Editing an antibody Fv against a DUF551 domain-containing protein

The target was a DUF551 domain-containing protein from Enterobacteriaceae: MLAAAPHDTPALNSVQSVVTVSDAWIPVSERMPIPGVDVLVAKEFFGPGDWRRKVGHVRHEDSGWNIYGASWAPTHWMPLPAAPQEVKGE

The starting Fv, numbered sequentially along each chain, was: VH: QVKLVQSGAEVKKPGASVKVSCKASGYTFTKYLIAWVRQAPGQGLEWIGEIHPKYGVTNYAQKFQGRATMTADTSTSTVYMELSSLRSEDTAVYYCAREDSKDNPFAVWGQGTTVTVSS VL: DIQMTQSPSSLSASVGDRVTITCQASQDIIGRLNWYQQKPGKAPKLLIYYANKLQSGVPSRFSGSGSGTDYTFTISSLQPEDIATYYCQQGQGRSFTFGGGTKVEIK

Structure prediction before any mutation:
Amino acid sequence: MLAAAPHDTPALNSVQSVVTVSDAWIPVSERMPIPGVDVLVAKEFFGPGDWRRKVGHVRHEDSGWNIYGASWAPTHWMPLPAAPQEVKGE
Amino acid sequence: QVKLVQSGAEVKKPGASVKVSCKASGYTFTKYLIAWVRQAPGQGLEWIGEIHPKYGVTNYAQKFQGRATMTADTSTSTVYMELSSLRSEDTAVYYCAREDSKDNPFAVWGQGTTVTVSS
Amino acid sequence: DIQMTQSPSSLSASVGDRVTITCQASQDIIGRLNWYQQKPGKAPKLLIYYANKLQSGVPSRFSGSGSGTDYTFTISSLQPEDIATYYCQQGQGRSFTFGGGTKVEIK
């Protein structure tokens, strides 16, 4: 989807309409992602700030996580950004 | 008790499509992924892809991306796998299998559907 | 996709022999490795899951071991009814790929 159009003539305070990807990591305790959909996952390991991040998904509502290259269970997740788009010549 | 029953054999010409069904019974259909696996004559097992019946989320092996389409009908507890642009190499027995919700094994399999692609 | 290299492709052994089949994954699959038996004209039958767990109803002469990328399937004492093709399968990656299979025969 293209960037949202602004509502009025200046369109510009709508620079603010640049959709920012939410910076909110979602705790798994608050809600789980749709099964089968890849998401970013995170867990804090050995000390403050040691947040490890990977890509993974849940497979079933009642099953654990599949994290590519890891066996741990994440504490947080967020949606993946959209895939890169091929830019056609203008 | 837990059963997967597949549709009957199909004979198709190259370039056609085939749609195989897999009807589930004896368990809560929406709680388990269904995978499709094929086996060409004299060959090994080949994973095609999977579908989550509740959400319709699919995942296909790279080889089948763009040719395989899986759908689910929760009202009939049936999954479908459609393979398009058939070639002679697609001649195989096609199985559906239920993925266990823990550790991902396939403990329950359909009986198989033979698809023959010939001129 | 995670590639599974299974060996040997076939073997011939006597009743009572110990039979060993191996699978190697192209990357760490953290024990998510299953073993299936398939007899001609039949769907595969799950024997071992998560590397070393015996499926209900499967004889104890079947076992599995391994970790990381290297896994082993063993029949401790081959029986005539064990003539079949055996497949490993990884359940960790995006695609749940199978090994090429091992045909086991009695000589």
């Amino acid at each position: 989807m293209l960037a949202a159009a602004p509502h009025d003539t200046p369109a510009l305070n709508s620079v603010q309409s640049v959709v920012t990807v939410s910076d909110a990591w979602i705790p798994v305790s608050e809600r789980m992602p749709i099964p089968g959909v890849d998401v970013l996952v995170a867990k804090e390991f050995f000390g403050p700030g040691d947040w490890r991040r990977k890509v993974g998904h849940v497979r079933h509502e009642d099953s654990g996580w599949n994290i590519y290259g890891a066996s741990w269970a994440p504490t947080h997740w967020m949606p993946l950004p959209a895939a890169p788009q091929e830019v056609k010549g203008e | 008790q837990v059963k997967l029953v597949q549709s009957g054999a199909e004979v198709k010409k190259p370039g056609a499509s085939v749609k195989v069904s897999c009807k589930a019974s004896g368990y809560t259909f929406t709680k388990y992924l269904i995978a499709w696996v094929r086996q060409a004559p004299g060959q090994g097992l080949e994973w095609i892809g999977e579908i989550h019946p509740k959400y319709g989320v699919t995942n296909y092996a790279q080889k089948f991306q763009g040719r395989a389409t899986m759908t689910a009908d929760t009202s009939t507890s049936t999954v479908y796998m459609e393979l398009s642009s058939l070639r002679s190499e697609d001649t195989a027995v096609y199985y559906c299998a239920r993925e266990d919700s823990k550790d991902n094994p396939f403990a329950v399999w359909g009986q198989g559907t033979t698809v023959t692609v010939s001129s | 996709d995670i590639q599974m290299t299974q060996s040997p492709s076939s073997l011939s052994a006597s009743v009572g022999d110990r039979v060993t089949i191996t699978c190697q994954a192209s990357q760490d699959i953290i024990g998510r490795l299953n073993w299936y038996q398939q007899k001609p004209g039949k769907a595969p039958k799950l024997l071992i899951y998560y590397a070393n767990k015996l499926q209900s109803g499967v004889p104890s002469r079947f076992s599995g071991s391994g970790s990381g990328t290297d896994y082993t399937f063993t029949i401790s004492s081959l029986q005539p009814e064990d003539i079949a093709t055996y497949y490993c399968q990884q359940g960790q990656g995006r695609s749940f790929t199978f090994g090429g299979g091992t045909k086991v025969e009695i000589k």

All structures and outcomes here were computed, and none was measured in an experiment.

In the first trial, the binder with VH S101T and VL R94Q was a weaker predicted hit than the parent sequence, the best design so far. VH S101 in CDR-H3 had rested against target H60, while VL R94 in CDR-L3 had formed a salt bridge with target D38 and lain against Y68. The edited Fv could not be placed reliably, so neither edit could be singled out, and both were dropped.

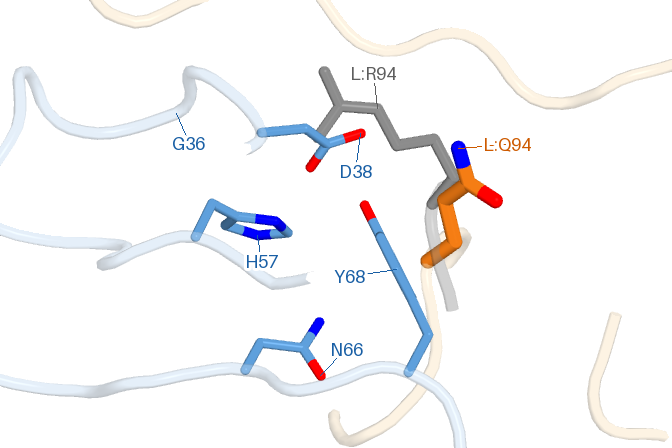
VL R94Q is shown near target D38, H57 and Y68, with the old side chain in gray, the new one in orange and target residues in blue. The close-ups each come from a single predicted structure, whose polar contacts are dashed; the discussion ignores those that don't recur across predictions.

Edited by VL R94P alone, the binder was expected to bind less strongly. Proline removed the side chain that had reached target D38 and Y68, but it also restricted the backbone and took away its amide hydrogen. CDR-L3 may have tolerated that constraint poorly here, although there was no dependable pose to show it. The arginine stayed.

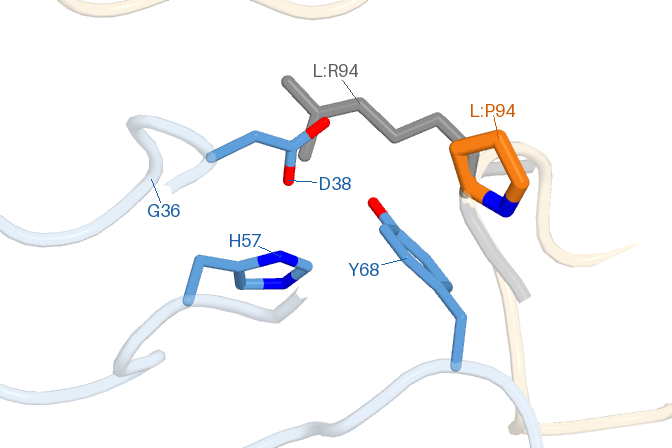
VL R94P is shown with target G36, D38, H57 and Y68.

Introduced into the parent sequence, VH V57L produced a large loss in predicted binding. This CDR-H2 valine had sat against target G36 and V37, and the leucine variant gave no trustworthy complex. Packing against a glycine means lying close to the main chain, so there was probably little room for a longer side chain. Valine was kept.

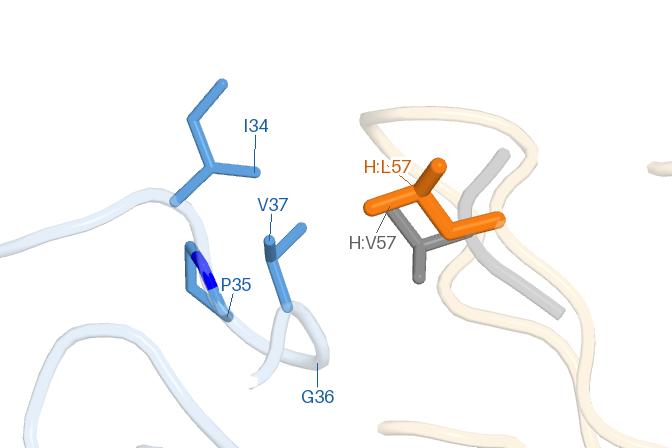
VH V57L is shown beside target I34, P35, G36 and V37.

Relative to the parent sequence, VH L33W was predicted to bind better. The leucine in CDR-H1 had touched target R59 and H60. Tryptophan gave up H60 but stayed on R59, extended to target P35 and G36, and made a hydrogen bond to the R59 backbone. The indole seemed well suited to this spot, offering a flat face to the proline and glycine and an NH to the main chain. Although VH V57 lost its contact with target V37, VH W33 became part of the parent sequence.

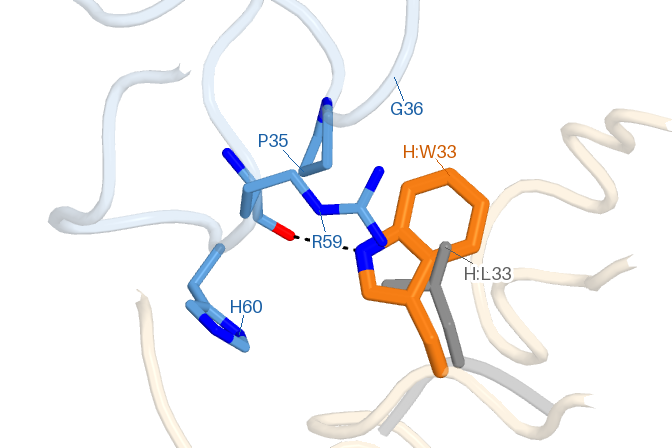
VH L33W is shown with target P35, G36, R59 and H60.

Following VH H52Y and VH K54N, both in CDR-H2, modelled affinity was roughly maintained. Tyrosine kept the histidine's contact with target P35 and also reached target E61, forming a hydrogen bond to it. Asparagine replaced the lysine's salt bridge to that glutamate with a hydrogen bond, and VH Y55 lost its own bond to it. The carboxylate had apparently exchanged one set of partners for an equivalent one, and neither edit was carried forward.

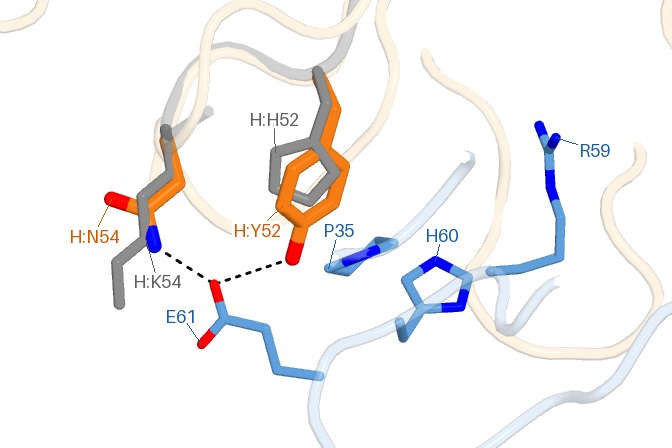
VH H52Y and VH K54N are shown near target P35 and E61, with the old binder laid onto the new pose.

For VH D100N, predicted binding was flat. The aspartate in CDR-H3 had made no lasting contact with the target, and asparagine only grazed target H60. The charge here seemed to matter little, and the parent sequence stood.

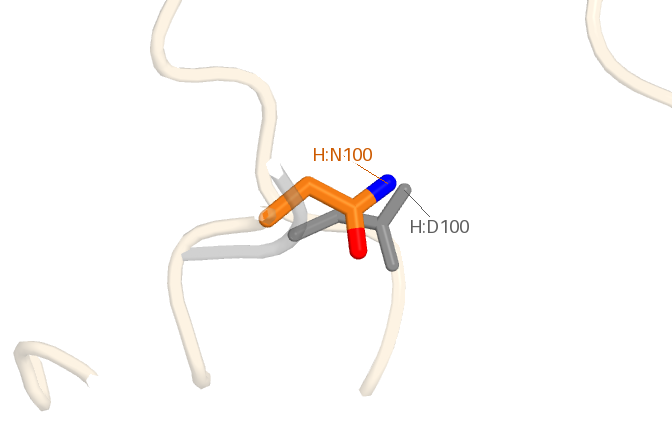
VH D100N is shown with no target residue close enough to be drawn.

The binder with VH W33D and VL Q92K was a far weaker predicted hit than the parent sequence, and no reliable pose emerged. Aspartate removed the indole that had covered target P35, G36 and R59, while lysine replaced a CDR-L3 glutamine that had hydrogen bonded to the backbone of target I67. Losing the ring was a plausible cause, as was putting new charges into the interface, but the trial could not separate these effects. Both edits were discarded.

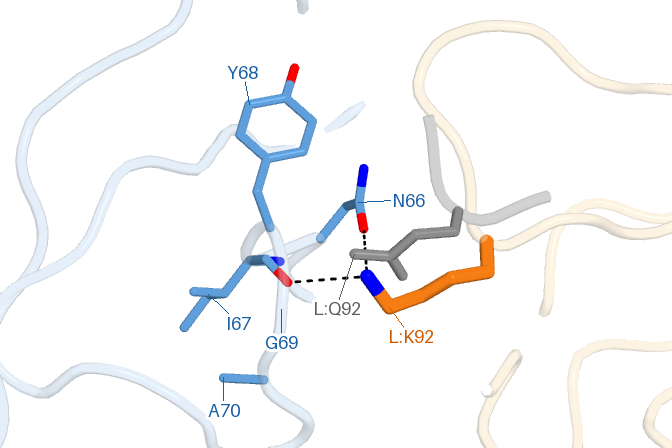
VL Q92K is shown alongside target N66, I67, Y68, G69 and A70.

Edited by VL R32D, the binder was expected to bind about as strongly as before. The CDR-L1 arginine had lain against target N66 and made hydrogen bonds to it and to the backbone of target W65. Aspartate scarcely reached N66, while elsewhere VH K102 came to rest on target R59. That contact may have compensated, but the structure did not clearly explain why a charge reversal cost so little. The edit was not retained.

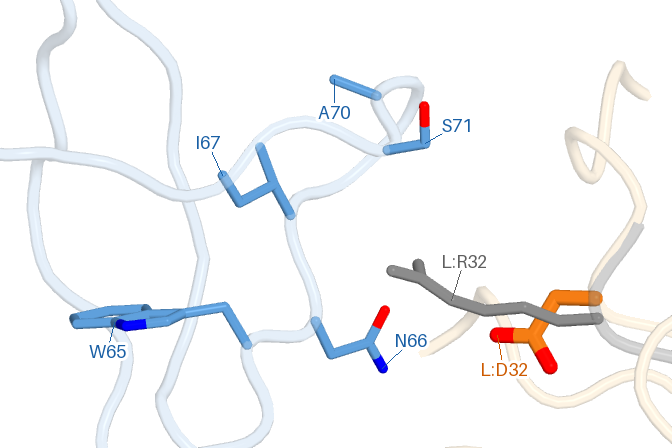
VL R32D is shown with target W65, N66 and I67.

Together, VH W33L and VL Q92L produced a loss in computed binding. The restored VH leucine returned to target R59 and H60, giving up P35, G36 and the backbone hydrogen bond. VL L92 merely brushed target N66 and I67, without the glutamine's bond to the I67 backbone, and VH E99 picked up a contact with target H60. Since the VH edit undid an earlier gain, it probably contributed, while the share of the VL edit remained unknown. Neither was kept.

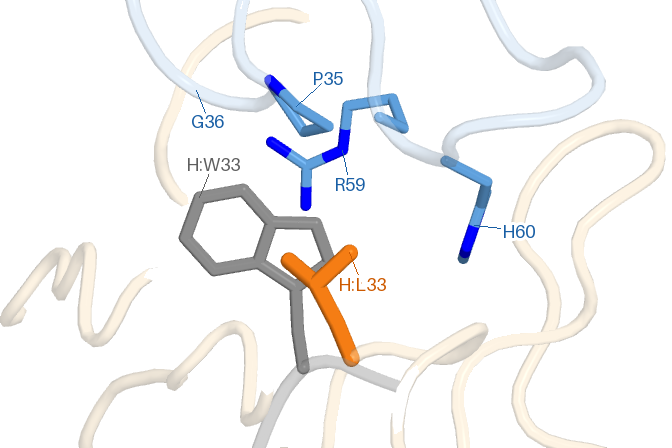
VH W33L is shown with target P35, G36, R59 and H60.

Compared with the parent sequence, VH W33Y was predicted to bind worse. Tyrosine held on to target R59 but lost P35, G36 and the hydrogen bond to the R59 backbone, and VL R32 let go of the backbone of target W65. An aromatic ring alone was apparently insufficient, which suggested that the breadth of the indole and the position of its NH mattered. Tryptophan stayed.

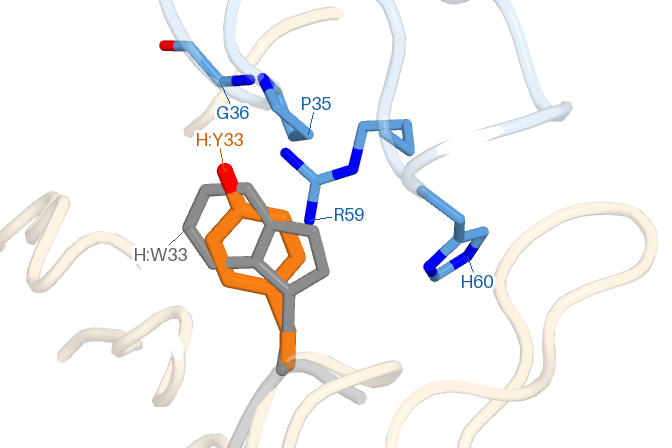
VH W33Y is shown against target P35, G36, R59 and H60.

Following VH V57W, modelled affinity decreased sharply. Valine had been lying against target G36, and with tryptophan the Fv could not be positioned with any certainty. Both an aliphatic and an aromatic enlargement had now fared badly, consistent with a tight space that suited a short, branched side chain. The edit was dropped.

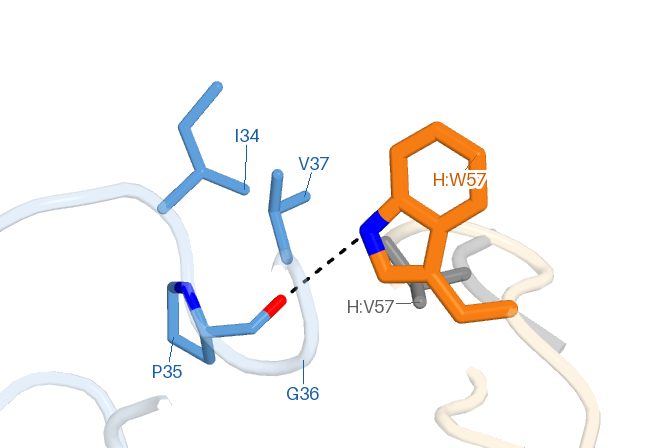
VH V57W is shown beside target I34, P35, G36 and V37.

The prediction for VH E50S was essentially unchanged binding. The CDR-H2 glutamate had formed a salt bridge with target R59, which serine hardly reached. Meanwhile VH W33 and VH E99 both gained contact with target H60. This extra packing may have offset the loss, and VH E99 offered the arginine another acidic partner. The parent sequence kept its glutamate.

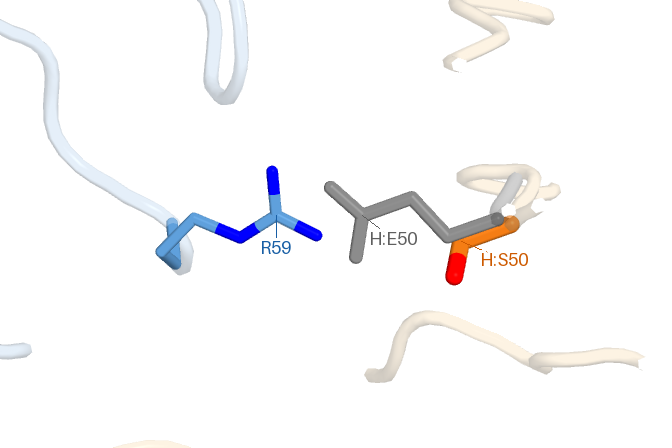
VH E50S is shown with target R59.

The binder with VH K102S was a comparable predicted hit to the parent sequence. Neither lysine nor serine at this CDR-H3 position engaged the target consistently, so there was presumably little to lose or gain. The edit was left behind.

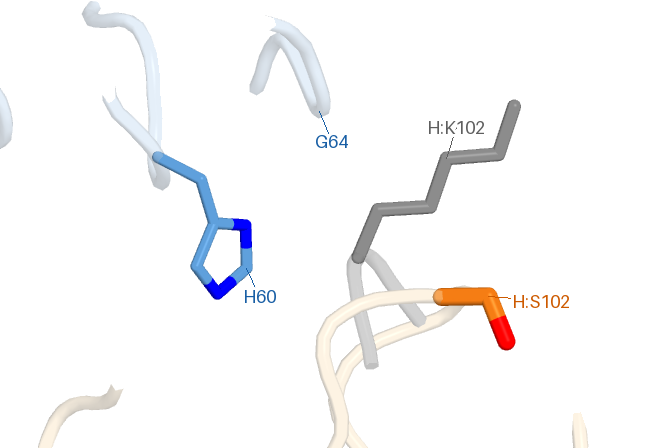
VH K102S is shown with target H60 and G64.

Edited by VL R94S, the binder was expected to bind about as strongly as the parent sequence. Arginine had made a salt bridge with target D38 and a hydrogen bond to the backbone of target G36, whereas serine only skimmed target H57 and Y68. The salt bridge therefore looked dispensable, at least with VH W33 present. The earlier losses may instead have reflected proline's backbone, the VH edit that accompanied glutamine, or a less forgiving parent sequence. VL R94 remained.

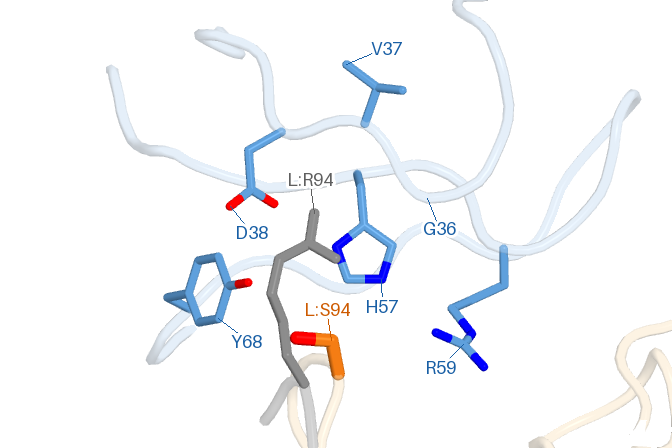
VL R94S is shown among target G36, D38, H57 and Y68.

Introduced into the parent sequence, VL I30F produced a gain in predicted binding. This CDR-L1 position lay on target G69, A70 and S71 both before and after the edit, and VL R32 lost its hydrogen bond to target N66, so the contacts alone did not explain the gain. Those small target residues probably presented a shallow surface that a phenyl ring covered better than isoleucine. VL F30 was carried forward.

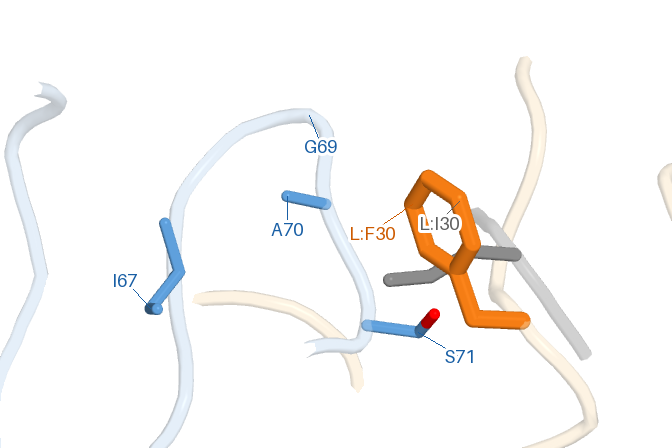
VL I30F is shown with target G69, A70 and S71.

Relative to that new parent sequence, VH S101I with VL S95P was predicted to bind better. Isoleucine stayed against target H60 and added a hydrogen bond to it through its own backbone. VL position 95 had no stable contact as either serine or proline, but its CDR-L3 neighbours changed theirs: VL Q92 took over a backbone hydrogen bond to target N66 from VL G93 and also bonded to the backbone of target A70. VH V57 regained target V37. Isoleucine may have fitted the histidine better, and proline may have steadied its loop, but neither was tested alone. Both were kept.

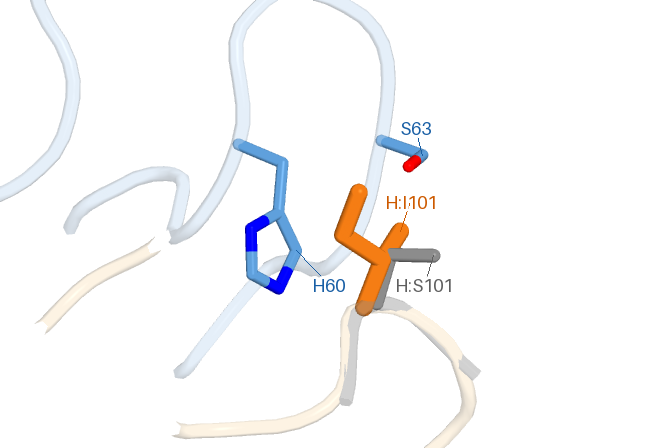
VH S101I is shown with target H60 and S63.

The best design overall carried VH L33W, VH S101I, VL I30F and VL S95P. It was predicted to bind far better than the start, with moderate confidence in its modelled interface. Its sequence was: VH: QVKLVQSGAEVKKPGASVKVSCKASGYTFTKYWIAWVRQAPGQGLEWIGEIHPKYGVTNYAQKFQGRATMTADTSTSTVYMELSSLRSEDTAVYYCAREDIKDNPFAVWGQGTTVTVSS VL: DIQMTQSPSSLSASVGDRVTITCQASQDIFGRLNWYQQKPGKAPKLLIYYANKLQSGVPSRFSGSGSGTDYTFTISSLQPEDIATYYCQQGQGRPFTFGGGTKVEIK

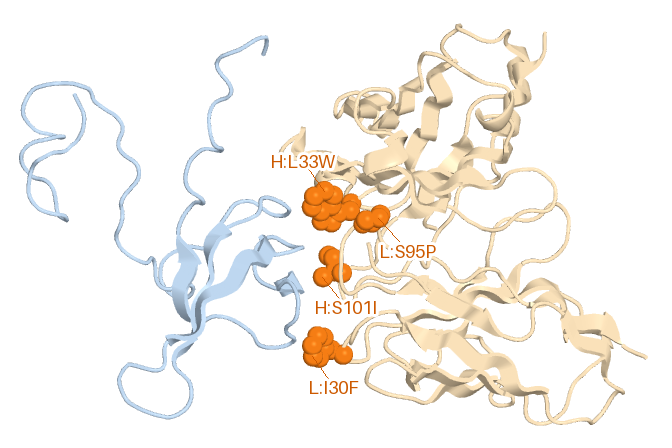
The whole final complex is shown with the target in pale blue, the binder in pale orange and the side chains that differ from the start as orange spheres.

Taken together, the predictions favored well-fitted packing and hydrogen bonds involving the main chain. They preferred tryptophan at VH 33, spanning target P35, G36 and R59, a compact valine at VH 57 against target G36 and V37, and phenylalanine at VL 30 over target G69 to S71. VH I101, on target H60, and VL P95 were favored as a pair, and VL Q92 supplied polar contacts to target N66, I67 and A70. Around these, VH H52 and VH Y55 lay on target P35, and VH E99 and VL F96 met target R59, though none of them was edited alone.

Individual charges seemed less important, since VH E50, VH K54, VL R32 and VL R94 were each replaced in a design with about the same predicted binding. What the predictions argued against was a larger side chain at VH 57, leucine or tyrosine at VH 33, proline at VL 94, and the combinations of VH D33 with VL K92 and of VH T101 with VL Q94.